Designing a minibinder against a DNA end protector protein

The target is a DNA end protector protein of the T4 gp2-like type, and the site poses a mixed chemical problem. Its middle is greasy, built from Met69, Met72, Leu73, Ala76, Leu80, Ile98, Met101, Phe105 and Phe107. Around that lies a rim of positive charge: Lys71, Arg79, Arg97, Lys103, Lys104 and Lys159. A binder must bury hydrophobic side chains against the middle while finding suitable partners for the rim.

Target sequence: MDSLKLVKNLIKTKSVEKGQILKPGNLVIFKYNPKDTSVKYDRTPLCLVLRKSKSYTLGINFHWCPIPMRKMLLNAIFRLNKKNIKENKPLDIDWYRIKPMLKKFGFFPIIRLYINSRIYRRAVKIPNENMKQIIETKTETFIGVSAEALYKKALRDSKVSSKSKK

The structures and outcomes described here all come from a computer model's predictions; no assay has measured binding.

Starting binder, the first parent: MLDFLDKDDLEFLKALFEDTDQPKKDMEYMLKQMANYAKEDKGDKDLYNFLKKLYKILKSGSRKDLIKFLEKALKEQEDFDDDFDDFD

Structure prediction before any mutation:
């Protein structure tokens, strides 16, 4: 089954209340209603959750990440989290440990903060066994713009820095 | 010994390139992006030069050569950390 067919099937059959699955170490597809309507490129994140609070979800939006970078990043996370992969448990991600490395090596521009009340009520957790295949789904399919273009935009935007990160 | 990188940084770098099914050109792309980020966003000349060295090792050699170099750097970092602990 190709990656697009798989993601469509998961959306159709595995949609659940978001609170059940928005946890650090889960890869989640959700719909988002951004505060700024000009930010249309963030309406369907493929989000590896890094941190969850009551009001906010912090994660890596793989749709803004070129596919080679996604595969390498996911592989690195898997190697650092061998125990949880087989059990379909959330990957063991310690935000405070991984943050300096993500910042140093160019992953910070694709880290997004999502306001929980603006995340649509239902979402889909990608099973661990499907993550490698699902991250190969082209961003253009969901957003109409390439991941390479969005990554470059994110780099430019990170230098100008938004005051509203909440 | 690399003052601008710790053990966790080197382990992360190694993990990015270890046991991937990616073509060599994609790994070269990744190293170029990381180096450009180090130069453009942080102005970190030492990190930039180190990442360019990794790029050259990969381009002229292989993933195995890159991993071997990173393992050597990790070994040197561990030896440095052990010496530091002896000064309690």

In the starting model, helix 1 of the binder laid Phe12, Leu13 and Leu16 over the greasy middle, while Asp8, Asp9, Glu18 and Asp19 formed salt bridges with the rim. Helix 2 added Met27, Met30, Met34 and Tyr37, and helix 3 added Leu47. Each variant below was compared with the parent, the best design so far, and replaced it only if it ranked higher.

The first variant combined Asp8Ser and Glu18Lys, at either end of helix 1, with Asp26Gly at the start of helix 2. It ranked about level with the parent, which was kept. Asp8 had a salt bridge with the target's Arg97; Ser8 only touched Met101. Lys18 lost the salt bridge with Arg79 but still lay against it, and its backbone hydrogen bond to Asn75 survived. Gly26 kept only a trace of Asp26's contact with Pro68. The contacts don't explain why these losses cost so little.

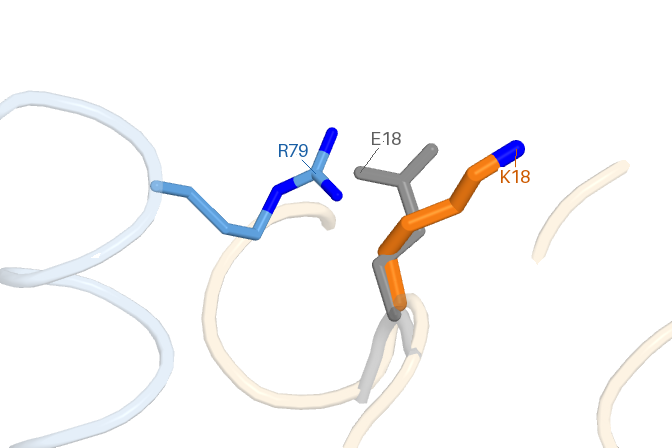
Close-up of Glu18Lys, with the old side chain in gray, the new one in orange and the target's Arg79 in blue. Only one of the repeated predictions is pictured each time, with dashes for its possible hydrogen bonds; the discussion ignores those that don't recur across predictions.

Next, Asp8Tyr and Ala15Tyr on helix 1 were joined by Met34Gln on helix 2. This variant was inferior by the score, so the parent stood. Tyr8 rested against Arg97 but gave up the salt bridge. Tyr15 reached Arg79 and Leu80 as well as Ala76, which Ala15 had already touched. Gln34 kept Met34's contact with Phe105, though a polar side chain is probably a poorer match for that ring. The three effects can't be separated.

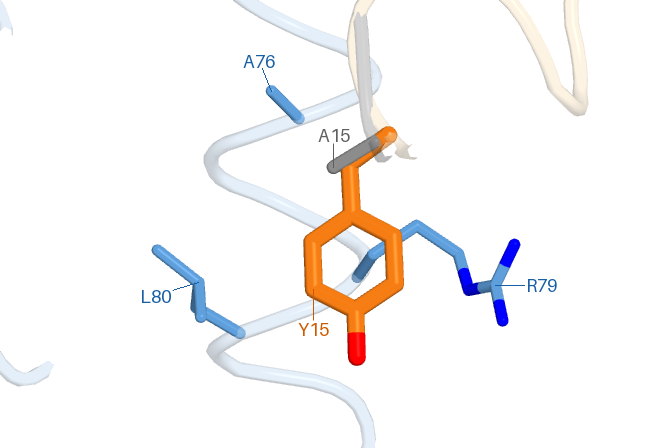
Close-up of Ala15Tyr, with the target's Ala76, Arg79 and Leu80.

Met34Glu was then tried alone, in the middle of helix 2. It was predicted to impair binding severely, and the parent was retained. Met34 had lain against the target's Phe105. With Glu34 the model could no longer place the binder with confidence, plausibly because a charged group is costly beside an aromatic ring.

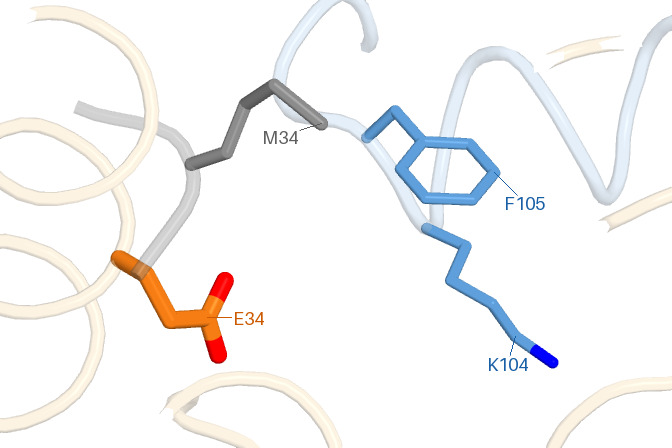
Close-up of Met34Glu, with the target's Lys104 and Phe105.

Tyr37Leu, farther along helix 2, ranked lower than the parent and was not carried forward. The side chain of Tyr37 had a hydrogen bond to the backbone of Lys103 and touched Lys104, Gly106, Pro109 and Leu155. Leu37 kept only Gly106. The smaller side chain, with no hydroxyl, probably could not replace that reach.

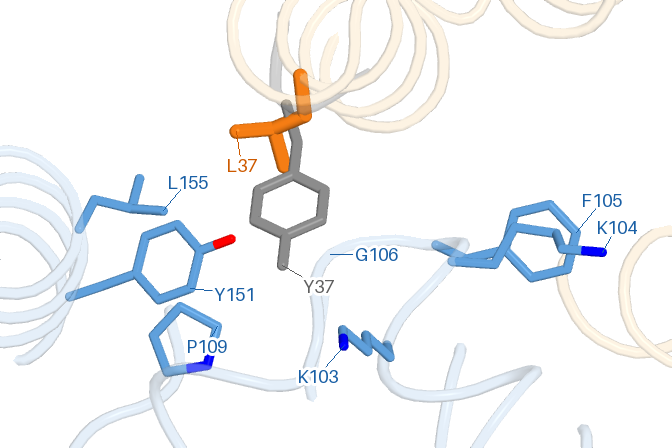
Close-up of Tyr37Leu, with the target's Lys103, Lys104, Phe105, Gly106, Pro109, Tyr151 and Leu155.

Met34Tyr returned to the middle of helix 2. It ranked far lower, leaving the parent in place. Yet Tyr34 still touched Phe105, and its side chain gained a hydrogen bond to the backbone of Lys104. Nearby, the binder's Leu5 lost Phe105, and Gln22 lost Met72. Tyrosine's bulk may have disturbed these neighbors, but the contacts alone don't account for so large a drop.

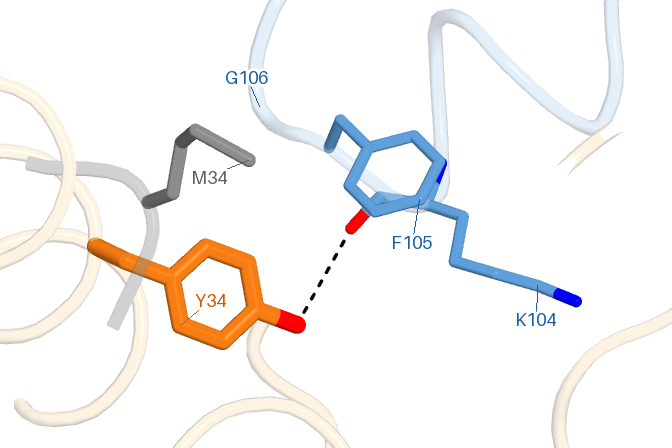
Close-up of Met34Tyr, with the target's Lys104, Phe105 and Gly106.

Leu13Asp changed a residue in the middle of helix 1. The variant was much inferior by the score, and the parent remained. Leu13 had covered part of the target's Phe105. Asp13 left no confidently modelled contact, as might be expected when a charge replaces a greasy side chain against an aromatic ring.

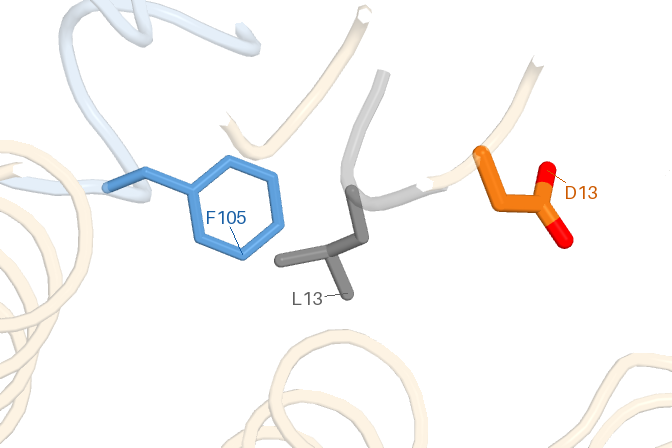
Close-up of Leu13Asp, with the variant laid onto the earlier design's pose beside the target's Phe105.

Leu13Tyr put an aromatic residue at the same position. It too was predicted to impair binding badly, and was dropped. Again the model found no reliable placement against Phe105. Tyrosine is uncharged, so charge can't be the whole story here; its larger size or its hydroxyl may be what the position refuses.

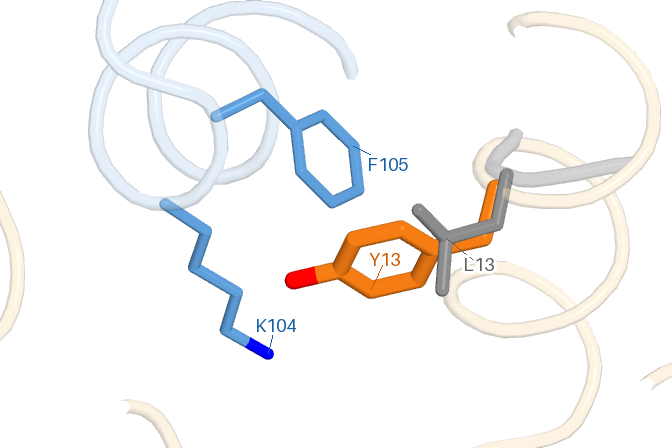
Close-up of Leu13Tyr, with the target's Lys104 and Phe105.

Leu16Lys came one turn later on helix 1. It ranked far below the parent, which was kept. Leu16 had rested on Met72 and Ala76 of the target, and Lys16 had no dependable contact at all. A positive charge probably sits badly on this greasy patch.

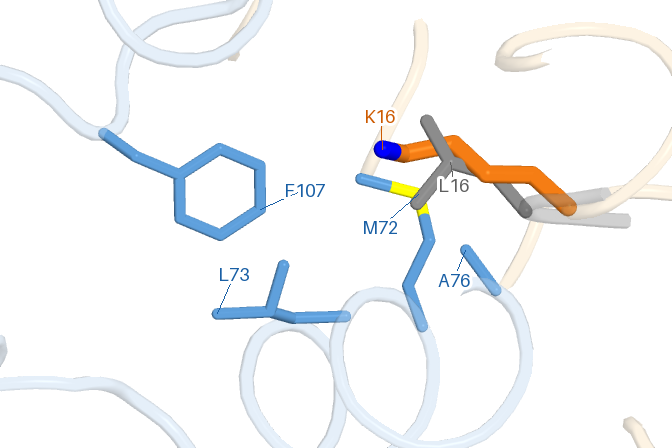
Close-up of Leu16Lys, with the target's Met72, Leu73, Ala76 and Phe107.

Phe12Asp, also on helix 1, was much inferior by the score, so the parent was unchanged. Phe12 had touched Leu73, Met101, Phe105 and Phe107. Asp12 kept Met101 and made a salt bridge with Arg97, but Asp8 lost its own salt bridge with that residue. The new charge pair apparently could not repay the lost hydrophobic burial.

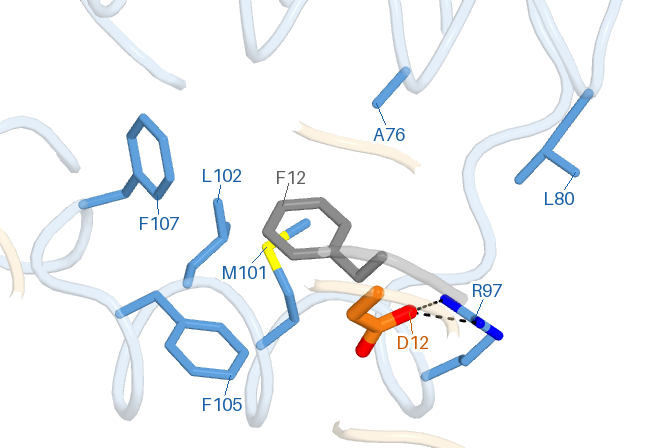
Close-up of Phe12Asp, with the target's Ala76, Leu80, Arg97, Met101, Leu102, Phe105 and Phe107.

Another variant paired Tyr37Glu and Glu40Lys on helix 2 with Leu47Glu on helix 3. It ranked far lower and was set aside. Tyr37 had its contacts around Lys103 to Pro109 and Leu155, Leu47 lay against Lys104, and Glu40 had only a marginal contact with Lys159. None of the replacements was placed confidently. Losing two large hydrophobic side chains may have hurt, but the blame can't be divided among the three substitutions.

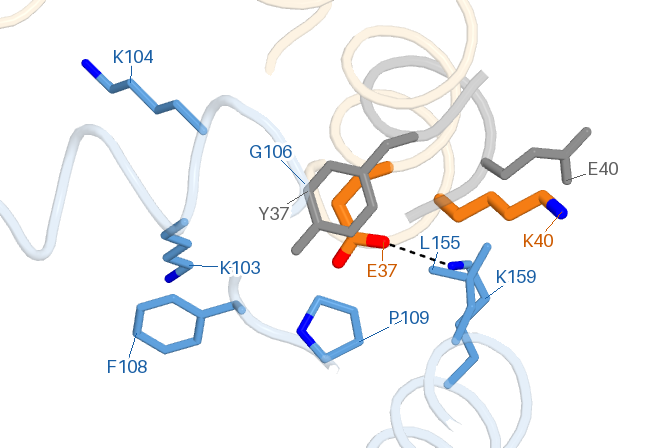
Close-up of Tyr37Glu and Glu40Lys, with the target's Lys103, Lys104, Gly106, Phe108, Pro109, Leu155 and Lys159.

Lys42Leu fell at the end of helix 2. This variant was predicted to improve binding and became the new parent. Lys42 had hardly met the target's Lys103 and Lys104, whereas Leu42 lay against both. Removing a positive charge from beside two others likely helped. The gain came even though Tyr37 lost its hydrogen bond to Lys103 and its contact with Lys104.

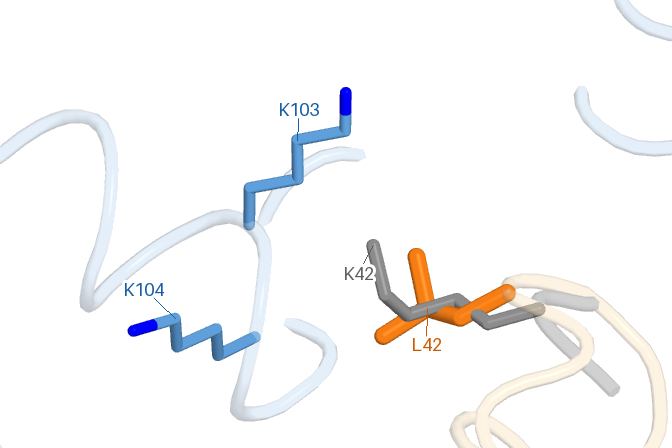
Close-up of Lys42Leu, with the target's Lys103 and Lys104.

Ala15Phe was made on that parent, in helix 1. It ranked lower, so the Leu42 parent stayed. Phe15 kept Ala76 and Arg79 and added Leu80, but its backbone hydrogen bond moved from Asn75 to Arg79. Phe12 meanwhile lost Leu73, Ala76 and Phe107. The larger ring may have pushed its neighbor out of place.

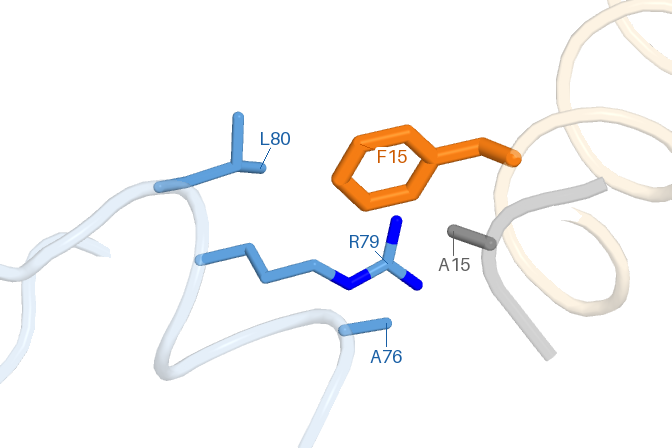
Close-up of Ala15Phe on the Leu42 parent, with the target's Ala76, Arg79 and Leu80.

Leu16Met revisited the position on helix 1 where lysine had been tried. It was superior by the score and was carried forward. Leu16 had touched Met72, Ala76 and Phe107; Met16 kept Met72 and Phe107 and exchanged Ala76 for Phe105. Phe12 also gained Ile98 while losing Phe107. Methionine's longer, flexible side chain may suit this surface of methionines and aromatic rings.

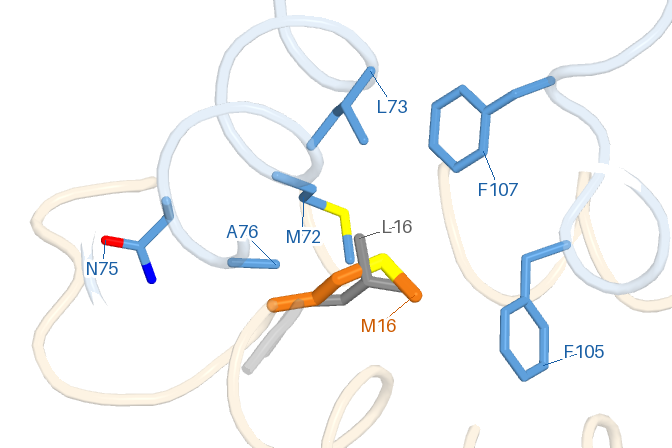
Close-up of Leu16Met, with the target's Met72, Leu73, Asn75, Ala76, Phe105 and Phe107.

Ala15Phe was then tried again, now with Met30Val and Asp41Gln on helix 2. This variant ranked higher and became the parent. Phe15 again added Leu80, but this time kept its backbone hydrogen bond to Asn75. Val30 held the same contacts as Met30, with Pro68, Met69 and Met72. Gln41 gave up a salt bridge with Lys159 but still touched it, and its side chain gained a hydrogen bond to the backbone of Leu155. Which substitution brought the gain is unknown; Met16, absent when Ala15Phe was tried alone, may also have mattered.

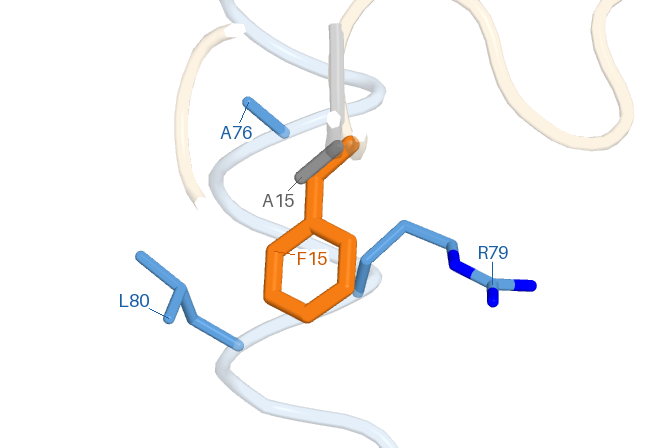
Close-up of Ala15Phe on the Met16 parent, with the target's Ala76, Arg79 and Leu80.

Leu47Gly altered helix 3. It was predicted to impair binding greatly, and the parent was kept. Leu47 had rested on Lys104; glycine, with no side chain to offer, held no lasting contact. Phe4 also lost its backbone hydrogen bond to Lys104, and Leu42 lost Lys103.

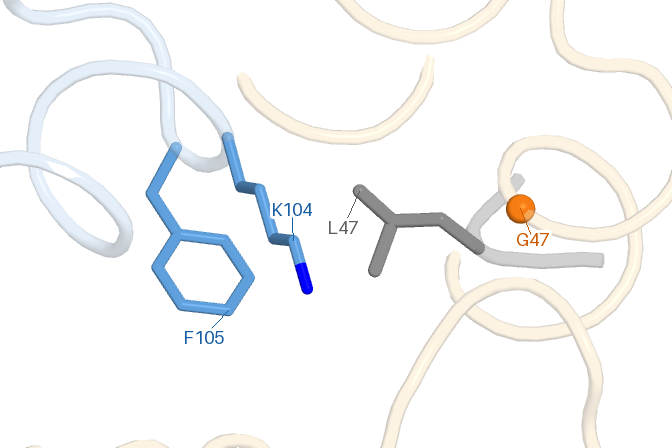
Close-up of Leu47Gly, with the target's Lys104 and Phe105.

The best design overall therefore carried Ala15Phe, Leu16Met, Met30Val, Asp41Gln and Lys42Leu. It ranked far above the starting binder, with a confidently modelled interface.

Final binder: MLDFLDKDDLEFLKFMFEDTDQPKKDMEYVLKQMANYAKEQLGDKDLYNFLKKLYKILKSGSRKDLIKFLEKALKEQEDFDDDFDDFD

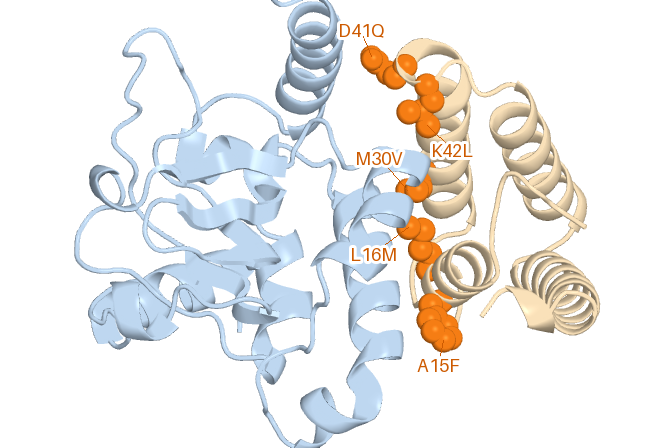
The whole final complex, with the target in pale blue, the binder in pale orange and the side chains that differ from the start as orange spheres.

What the predictions favor is a greasy core with a selective rim. Phe12, Leu13, Met16 and Met34 carry the center, against Met72, Met101, Phe105 and their neighbors. Charge there was heavily penalized wherever it was tried alone, and tyrosine fared no better at 13 or 34. Position 15 can hold phenylalanine against Ala76, Arg79 and Leu80, but only the combined variant ranked higher. At 37, tyrosine is favored over leucine for its reach to Gly106, Pro109 and Leu155. Leucine suits 42 and 47, beside Lys103 and Lys104, where the binder should avoid adding positive charge or leaving a gap. Acidic residues at 8, 9, 18 and 19 are modelled in salt bridges with Arg97, Lys104 and Arg79, yet losing those at 8 and 18 together, alongside Asp26Gly, made little difference. Rim charges thus look like a supplement to the hydrophobic core, not a substitute for it.